Scientist: The target is the transcription elongation factor GreA from Eubacterium cellulosolvens. Its site mixes greasy side chains with acidic and basic ones, so how does a 72-residue minibinder cover the former while satisfying the latter?
The target sequence is MHDRLTRSDIRKMQEEIDHRTLVERPKILKAVQEARAQGDLSENFEYYAARKANRENNSRINYLTKMIETAIIVEDRSAEDQVGLNKKVTVKFPDEEETETYKIVTSVRADSMEGRITPNSPLGRALMGKRAGDLAHVKVNDKLEYDVEIVQVENVGEEESDTLRRF
The starting binder is SEFEEIERKMQEARLLRFLEAAEEAFAKGDKKEVRRLIRLLIVGGPSTGPQSEEAQNIADRAMDLLDELKAQ

Backbone model:
């Protein structure tokens, strides 16, 4: 649970907690009360859905709260040309002509479909601290490993599209 | 624990979204996108933690899709 998070991560997580607590929770609780007051099949569906929404909202609040409470606050100390947080890293696979671009982010911002990966991921571990021109050895397990060449490292900073990881 | 269960559920949901996106790319014939997504599924995942039976099943299905792609 002790994730390495930036102060910006903590701020964004607290903002979501506040929104869910002050805006979403009252709305959901009102919906539960209104659904309970009705007496047909439609009511049962609405009541069930509202109860589920309440559980999910509270679960998210509790998760984010625990993450903040146990966070290890970190700062990016990498050089401008060095792989580290908020850097986009372009790599080339030796057996393919195409390159791929990844962004190094903290765990709470990771979305591997859009290429946001953490320093602790198999690829992230291999890339951290490297520079353009370096080879990085990616090891997933005893049966899957390969090398990638680092073609480019760009300091892009925190971006609005780096949204918090969702349930 | 409750938090471990939440982390497990988030992992499984993310893996499934990756597999579904890779299957869509496969149907479109976009071999580059299939390889990109399966790589991210395999090497871009969470750093540590026990793998559930469901997470392993999803990963196995992703590898099967990659094998099918190579056969084309």
């Amino acid at each position: 649970m002790h994730d390495r998070l930036t102060r910006s991560d903590i701020r964004k997580m607290q903002e979501e907690i506040d929104h869910r607590t002050l805006v979403e929770r009252p709305k959901i609780l009102k919906a539960v009360q209104e659904a309970r007051a009705q007496g047909d099949l439609s009511e049962n569906f609405e009541y069930y859905a509202a109860r589920k929404a309440n559980r999910e909202n509270n679960s998210r609040i509790n998760y984010l709260t625990k993450m903040i409470e146990t966070a290890i606050i970190v700062e990016d100390r990498s050089a401008e040309d060095q792989v580290g947080l908020n850097k986009k890293v372009t790599v080339k696979f030796p057996d393919e002509e195409e390159t791929e671009t990844y962004k190094i982010v903290t765990s709470v911002r990771a979305d591997s479909m859009e290429g946001r990966i953490t320093p602790n991921s198999p690829l992230g571990r291999a890339l951290m601290g490297k520079r353009a021109g370096d080879l990085a050895h990616v090891k997933v397990n005893d049966k899957l490993e390969y090398d990638v060449e680092i073609v480019q490292v760009e300091n892009v900073g925190e971006e609005e599209s780096d949204t918090l990881r969702r349930f | 624990s409750e938090f471990e269960e939440i982390e497990r559920k988030m992992q499984e949901a993310r893996l499934l979204r990756f597999l579904e996106a890779a299957e869509e790319a496969f149907a479109k014939g976009d071999k580059k996108e299939v390889r990109r997504l399966i790589r991210l599924l395999i090497v871009g995942g969470p750093s540590t933690g026990p793998q559930s039976e469901e997470a392993q099943n999803i990963a196995d299905r992703a590898m099967d899709l990659l094998d099918e792609l190579k056969a084309q």

Colleague: We can examine that through substitutions in the binder, comparing each step with the working design, the best so far. Nothing here is measured; every structure and effect on binding is predicted by a model.

Scientist: Could Ile42Met, in helix 2, weaken the interaction?

Colleague: Yes, it likely weakens it greatly. Ile42 rests against target Val140. Methionine keeps that contact and reaches target Leu144, but binder Arg36 and Leu40 lose contacts around target Met113. The longer chain may unsettle the helix's fit.

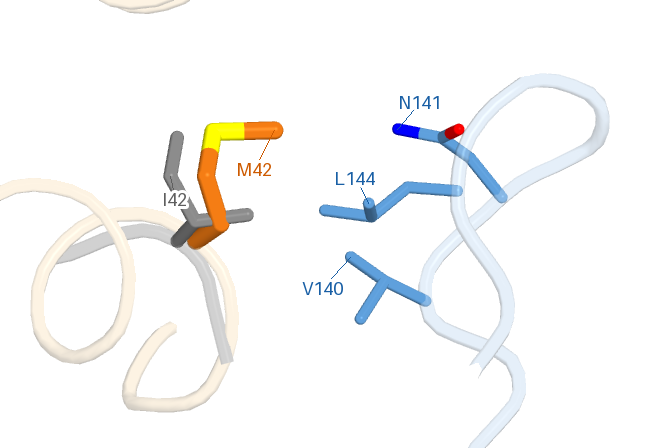
Ile42Met near target Val140, Asn141 and Leu144, with the old side chain gray, the new one orange and target residues blue. Throughout, dashed lines are the polar contacts of just the one model drawn; the text goes by what most predictions agree on, which may be fewer bonds.

Scientist: Does Arg17Trp/Gly45Asn compromise binding?

Colleague: Yes, it is predicted to. In helix 1, Trp17 leans on target Met113, which arginine only grazes, and loop residue Asn45 gains a hydrogen bond to target Ser112. However, binder Arg36 and Leu40 lose their hold on Met113, and binder Glu7 loses its salt bridge to target Arg165. Neither substitution can be blamed individually.

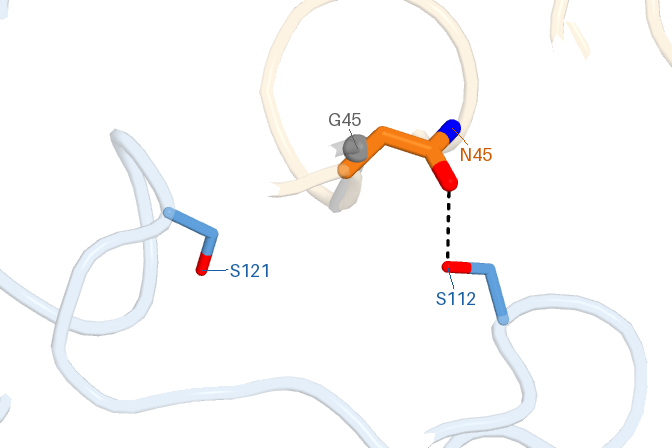
Gly45Asn with target Ser112 and Ser121.

Scientist: Tell me whether Arg36Tyr/Gly44Gln leaves binding better or worse.

Colleague: Far worse, by prediction, with no reliable placement of the binder. In the working design, Arg36 of helix 2 touches target Glu100 and hydrogen-bonds to the backbone of target Met113, while loop residue Gly44 skims target Ile117 and Ser121. Losing the arginine or crowding the loop could each be responsible.

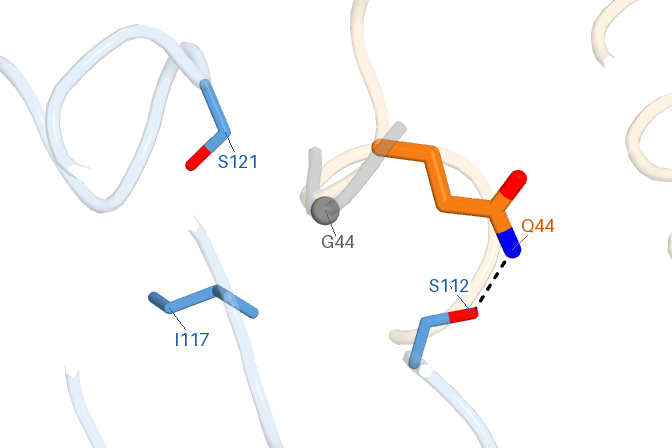
Gly44Gln with target Ser112, Ile117 and Ser121.

Scientist: Is Gly44Asp alone an improvement or a regression?

Colleague: A large predicted regression, again without a trustworthy docked arrangement. Since both replacements at position 44 accompany this result, I infer that there is little room beside target Ile117 and Ser121, or that the loop needs glycine's backbone freedom.

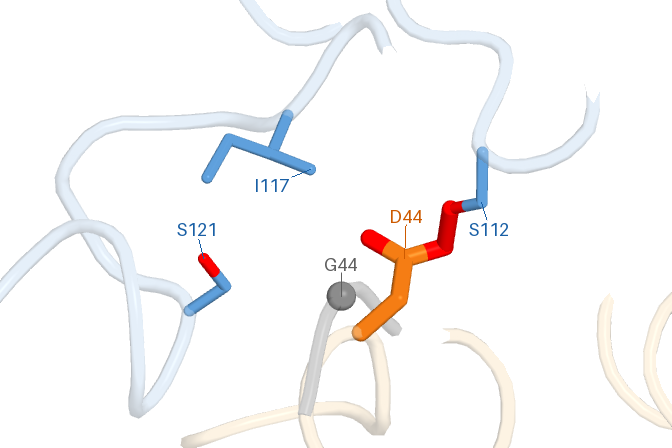
Gly44Asp with target Ser112, Ile117 and Ser121.

Scientist: Does Phe3Lys, in helix 1, enhance binding?

Colleague: No, it sharply reduces predicted binding. Phe3 lies against target Met1, Tyr63 and Lys66. Lysine gains a salt bridge to target Asp3 and a hydrogen bond to the Met1 backbone, and touches Lys66 and Met67, but leaves Tyr63. Those polar links apparently cannot replace the ring's packing.

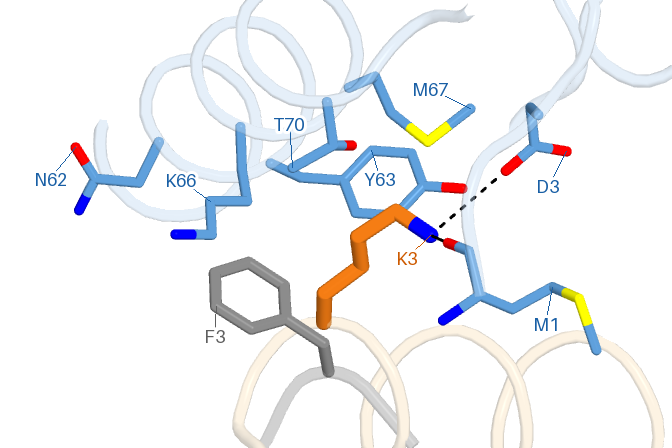
Phe3Lys with target residues including Met1, Asp3, Tyr63, Lys66 and Met67.

Scientist: If we make Arg17Leu, do we lose affinity?

Colleague: Yes, predicted affinity falls steeply, and the binder finds no dependable position. Arg17 only brushes target Met113, so its contacts don't explain this. Both hydrophobic replacements here occur in poorer designs, suggesting that its charge or polarity matters.

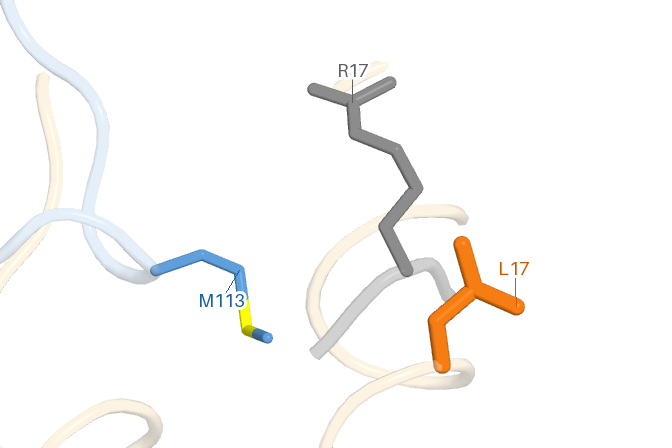
Arg17Leu with target Met113.

Scientist: Could Phe18Tyr, also in helix 1, weaken the interaction?

Colleague: Yes, it likely weakens it considerably. Both rings cover target Ser112 and Met113, and the new hydroxyl hydrogen-bonds to the Ser112 backbone. But binder Arg36 loses its bond to the Met113 backbone, and binder Leu40 leaves target Gly115. Accommodating the hydroxyl may disturb the fit around this target loop.

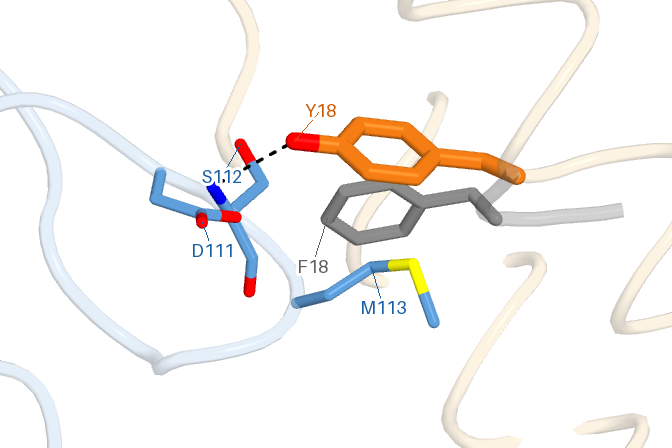
Phe18Tyr with target Asp111, Ser112 and Met113.

Scientist: Does Glu7Arg compromise binding?

Colleague: No, it's a predicted improvement and enters the working design. Glu7, in helix 1, contacts and hydrogen-bonds to target Tyr63 and pairs with target Arg165. Arginine trades these for a salt bridge to target Asp3, while binder Phe18 gains contact with target Asp111. A positive charge near Asp3 seems the better match.

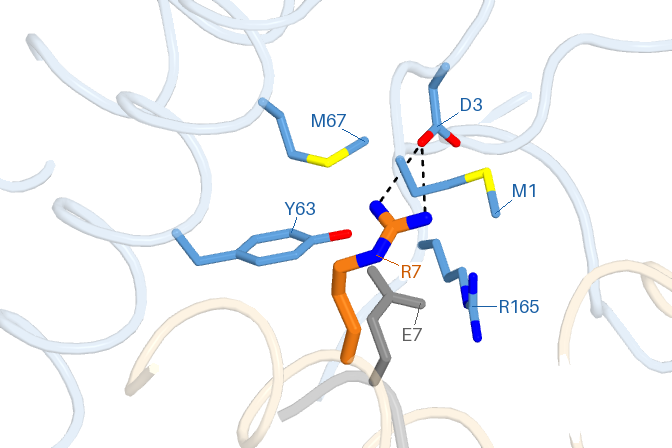
Glu7Arg with target Met1, Asp3, Tyr63, Met67 and Arg165.

Scientist: Does Val43Gln, at the end of helix 2, leave binding better or worse?

Colleague: Better in the model, so it is carried forward too. Valine touches target Leu123 and Val140, with a backbone hydrogen bond to Leu123. Glutamine gives up Val140, adds target Pro122, and still touches Leu123 and bonds to its backbone. A longer chain with a polar tip may suit this exposed stretch of backbone.

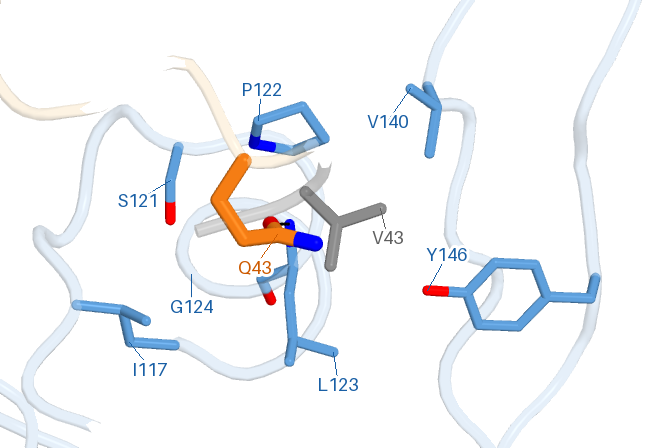
Val43Gln with target residues including Ser121, Pro122, Leu123 and Val140.

Scientist: In terms of binding, is Arg36Leu an improvement or a regression?

Colleague: A large regression is expected. Leucine hardly reaches target Glu100, and its side chain cannot supply arginine's hydrogen bond to the target Met113 backbone. Binder Ala21 and Leu40 also lose Met113. Despite gains elsewhere, this suggests that Arg36 helps seat the binder around that residue.

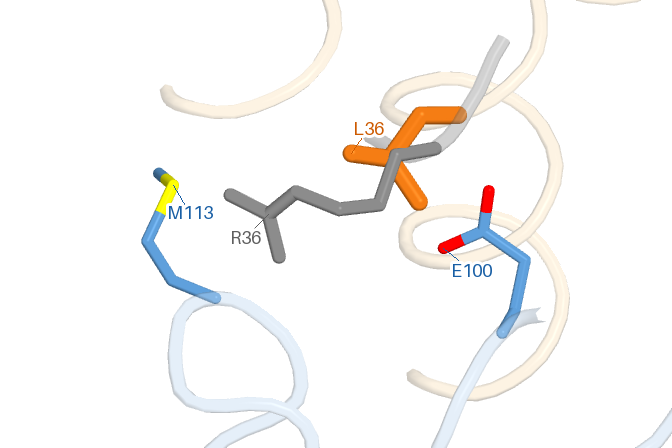
Arg36Leu with target Glu100 and Met113.

Scientist: Does Phe3Leu/Leu37Arg enhance binding?

Colleague: No, computed binding drops heavily. Leu3 keeps target Tyr63 and Lys66 but loses Met67, which Phe3 now touches. In helix 2, Arg37 scarcely meets target Met113, where leucine sits snugly, and binder Ala21 and Arg36 lose their Met113 contacts too. Both patches lose nonpolar coverage, so either substitution may contribute.

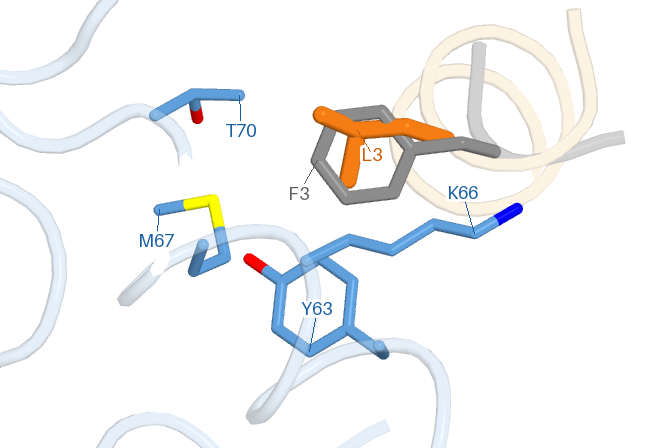
Phe3Leu with target Tyr63, Lys66, Met67 and Thr70.

Scientist: If we make Phe3Tyr/Arg36Lys, do we lose affinity?

Colleague: Yes, modelled affinity falls. Tyr3 preserves the ring's contacts with target Tyr63, Lys66 and Met67. Lys36 stays positive but only skims target Glu100 and Met113, without the backbone hydrogen bond. I suspect that arginine's reach and hydrogen-bonding head matter beyond charge, although this pair cannot isolate that.

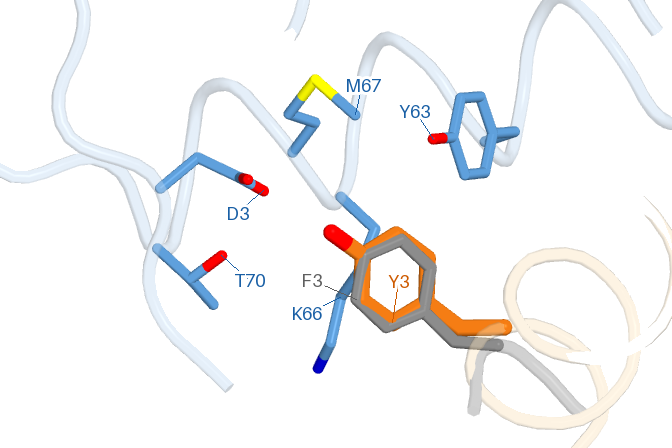
Phe3Tyr with target Asp3, Tyr63, Lys66, Met67 and Thr70.

Scientist: Could Ile42Thr weaken the interaction?

Colleague: Yes, it likely does. Threonine still meets target Val140, but binder Ala21 and Leu40 lose target Met113. It shares isoleucine's branching while being smaller and more polar. Together with the methionine result, that suggests both shape and hydrophobicity count here.

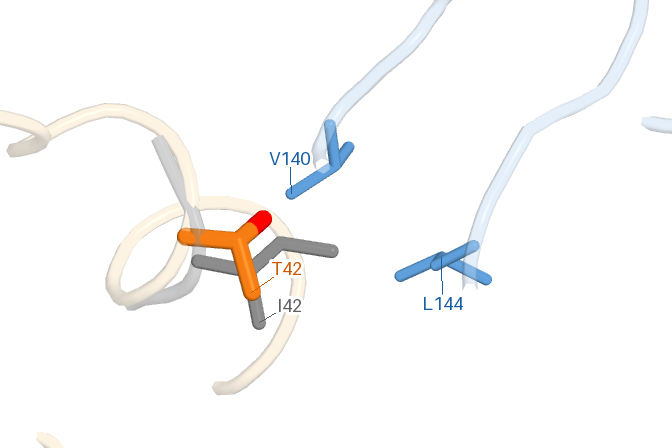
Ile42Thr with target Val140 and Leu144.

Scientist: Does Lys32Asn, in helix 2, compromise binding?

Colleague: No, it is predicted to roughly match the working design, which keeps Lys32. Lysine lies against target Glu98, and asparagine hydrogen-bonds to it instead. Positive charge appears dispensable at this position.

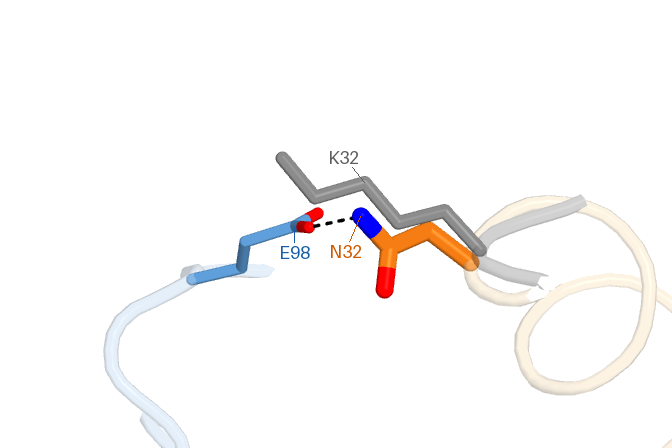
Lys32Asn with target Glu98.

Scientist: Tell me whether Ile6Lys/Arg7Lys leaves binding better or worse.

Colleague: Neither; predicted binding looks about equal, and the pair is not adopted. In helix 1, Ile6 touches target Tyr63 and Phe167; lysine keeps Phe167 and swaps Tyr63 for a hydrogen bond to target Ser59. Lys7 preserves the salt bridge to target Asp3 and adds target Met67. Either basic residue may serve at position 7, though opposing effects could be cancelling.

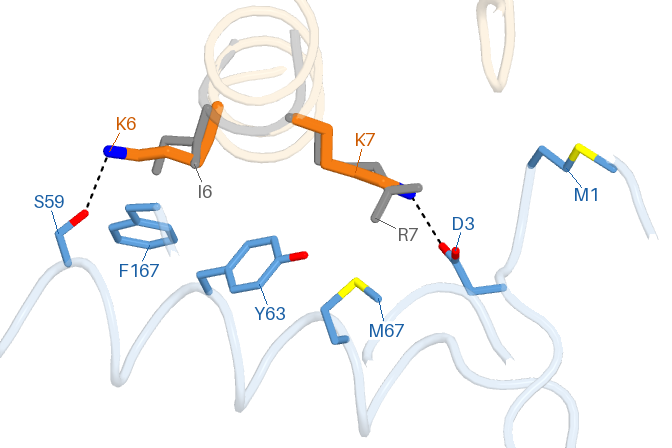
Ile6Lys/Arg7Lys with target Met1, Asp3, Ser59, Tyr63, Met67 and Phe167.

Scientist: Is Met10Glu/Pro46Gly an improvement or a regression?

Colleague: A predicted improvement, and both join the working design. Met10, in helix 1, touches target Tyr63, Arg165 and Phe167, whereas glutamate keeps only Phe167. In the loop, Pro46 rests against target Ser107 and Arg165, whereas Gly46 hydrogen-bonds to Arg165 through its backbone. Binder Arg7 gains Tyr63, and binder Arg14 gains Arg165. A freer loop might permit the new bond, and the acid might temper the cluster of arginines, but the credit cannot be divided.

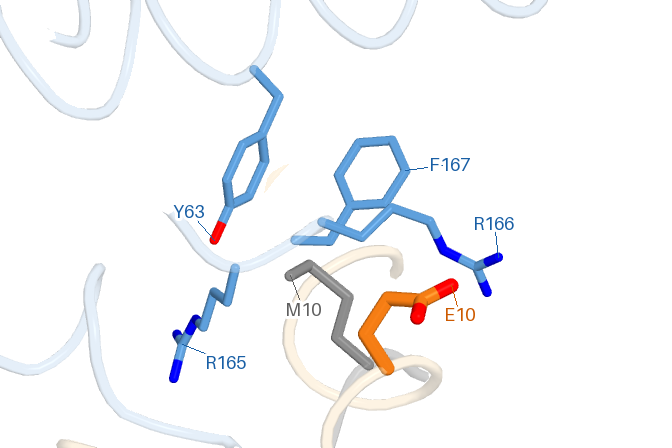
Met10Glu with target Tyr63, Arg165, Arg166 and Phe167.

Scientist: Does Ile42Pro enhance binding?

Colleague: No, it greatly reduces predicted binding. The contact with target Val140 disappears, the binder shifts, and its Arg14 loses target Asp111 and the Phe167 backbone. New salt bridges elsewhere do not compensate. Proline lacks the backbone hydrogen that a helix uses, so it may distort helix 2 as well as remove isoleucine's packing.

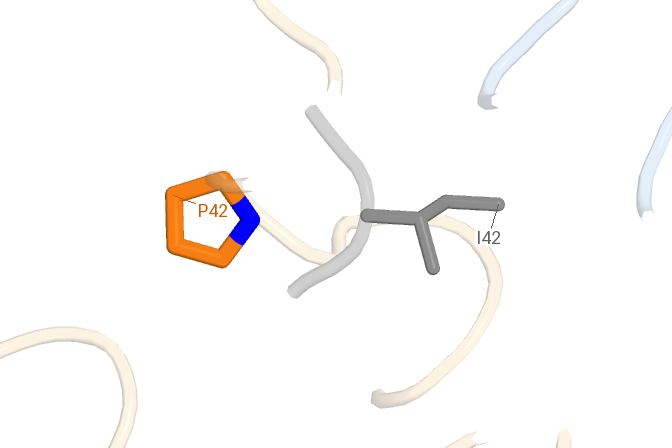
Ile42Pro, with the old binder laid onto the new pose and no target residue close enough to draw.

Scientist: If we make Lys32Arg, do we lose affinity?

Colleague: No, predicted affinity is about the same, and Lys32 stays. Lysine now only grazes target Glu98. Arginine lies against it, hydrogen-bonds to the backbone of target Thr99 and pairs with target Glu100. As with asparagine, new polar bonds bring no clear benefit, perhaps because water competes for these groups.

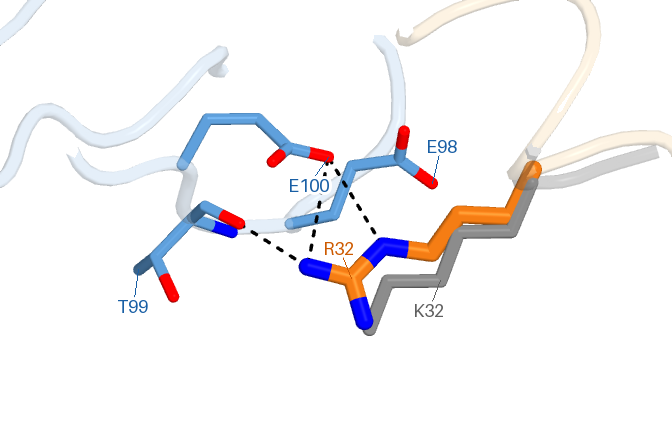
Lys32Arg with target Glu98, Thr99 and Glu100.

Scientist: Could Ala13Glu/Ile42Pro weaken the interaction?

Colleague: Yes, it likely weakens it severely. Position 13, in helix 1, makes no lasting target contact with either side chain. Pro42 again abandons target Val140, the binder moves, and its Arg14 loses the same partners. Proline alone gives a similarly large predicted loss, so it is the probable cause.

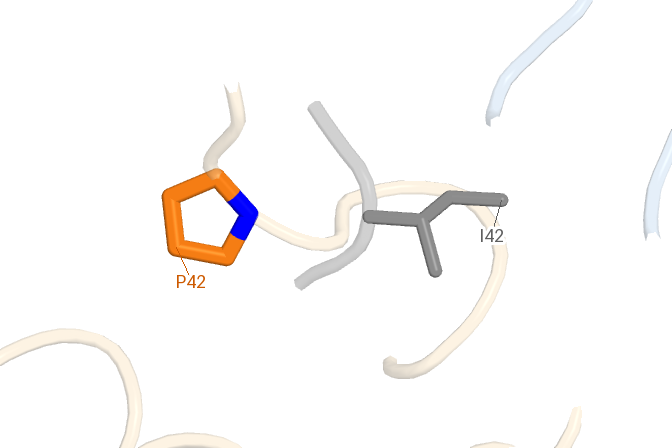
Ile42Pro from the Ala13Glu/Ile42Pro variant, with the old binder laid onto the new pose and no target residue near enough to draw.

Scientist: Which design comes out best overall?

Colleague: The one carrying Glu7Arg/Met10Glu/Val43Gln/Pro46Gly. It is predicted to bind far better than the starting design, with a confidently modelled interface.
Its sequence is SEFEEIRRKEQEARLLRFLEAAEEAFAKGDKKEVRRLIRLLIQGGGSTGPQSEEAQNIADRAMDLLDELKAQ

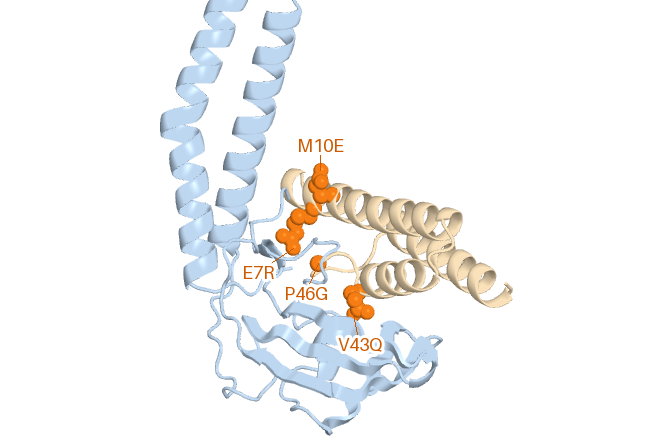
The whole final complex, with the target pale blue, the binder pale orange and side chains that differ from the start as orange spheres.

Scientist: So what does this target want from a binder?

Colleague: The predictions favor a close fit around target Met113, supplied by binder Phe18, Ala21, Leu37 and Leu40, with Arg36 bonding to its backbone. Many poorer variants lose part of that arrangement, even when the substitution lies elsewhere. They also favor an aromatic ring at binder position 3 against target Tyr63, Lys66 and Met67, and isoleucine at 42 against target Val140.

Among polar positions, they favor a basic residue at 7 for target Asp3, glutamine at 43 beside target Leu123, and Glu10 together with Gly46 near target Arg165 and Phe167. In the final model, binder Arg14 and Arg17 pair with target Asp111, and binder Arg35 and Arg39 face the target's glutamates, though of these only Arg17 is probed by substitution. Position 32 tolerates both polar alternatives tried.

The predictions argue against a side chain at 44, proline at 42, a hydroxyl on the ring at 18, and replacing Arg17 or Arg36 with hydrophobic residues. Above all, they disfavor gaining a hydrogen bond or salt bridge at the expense of the fit around target Met113.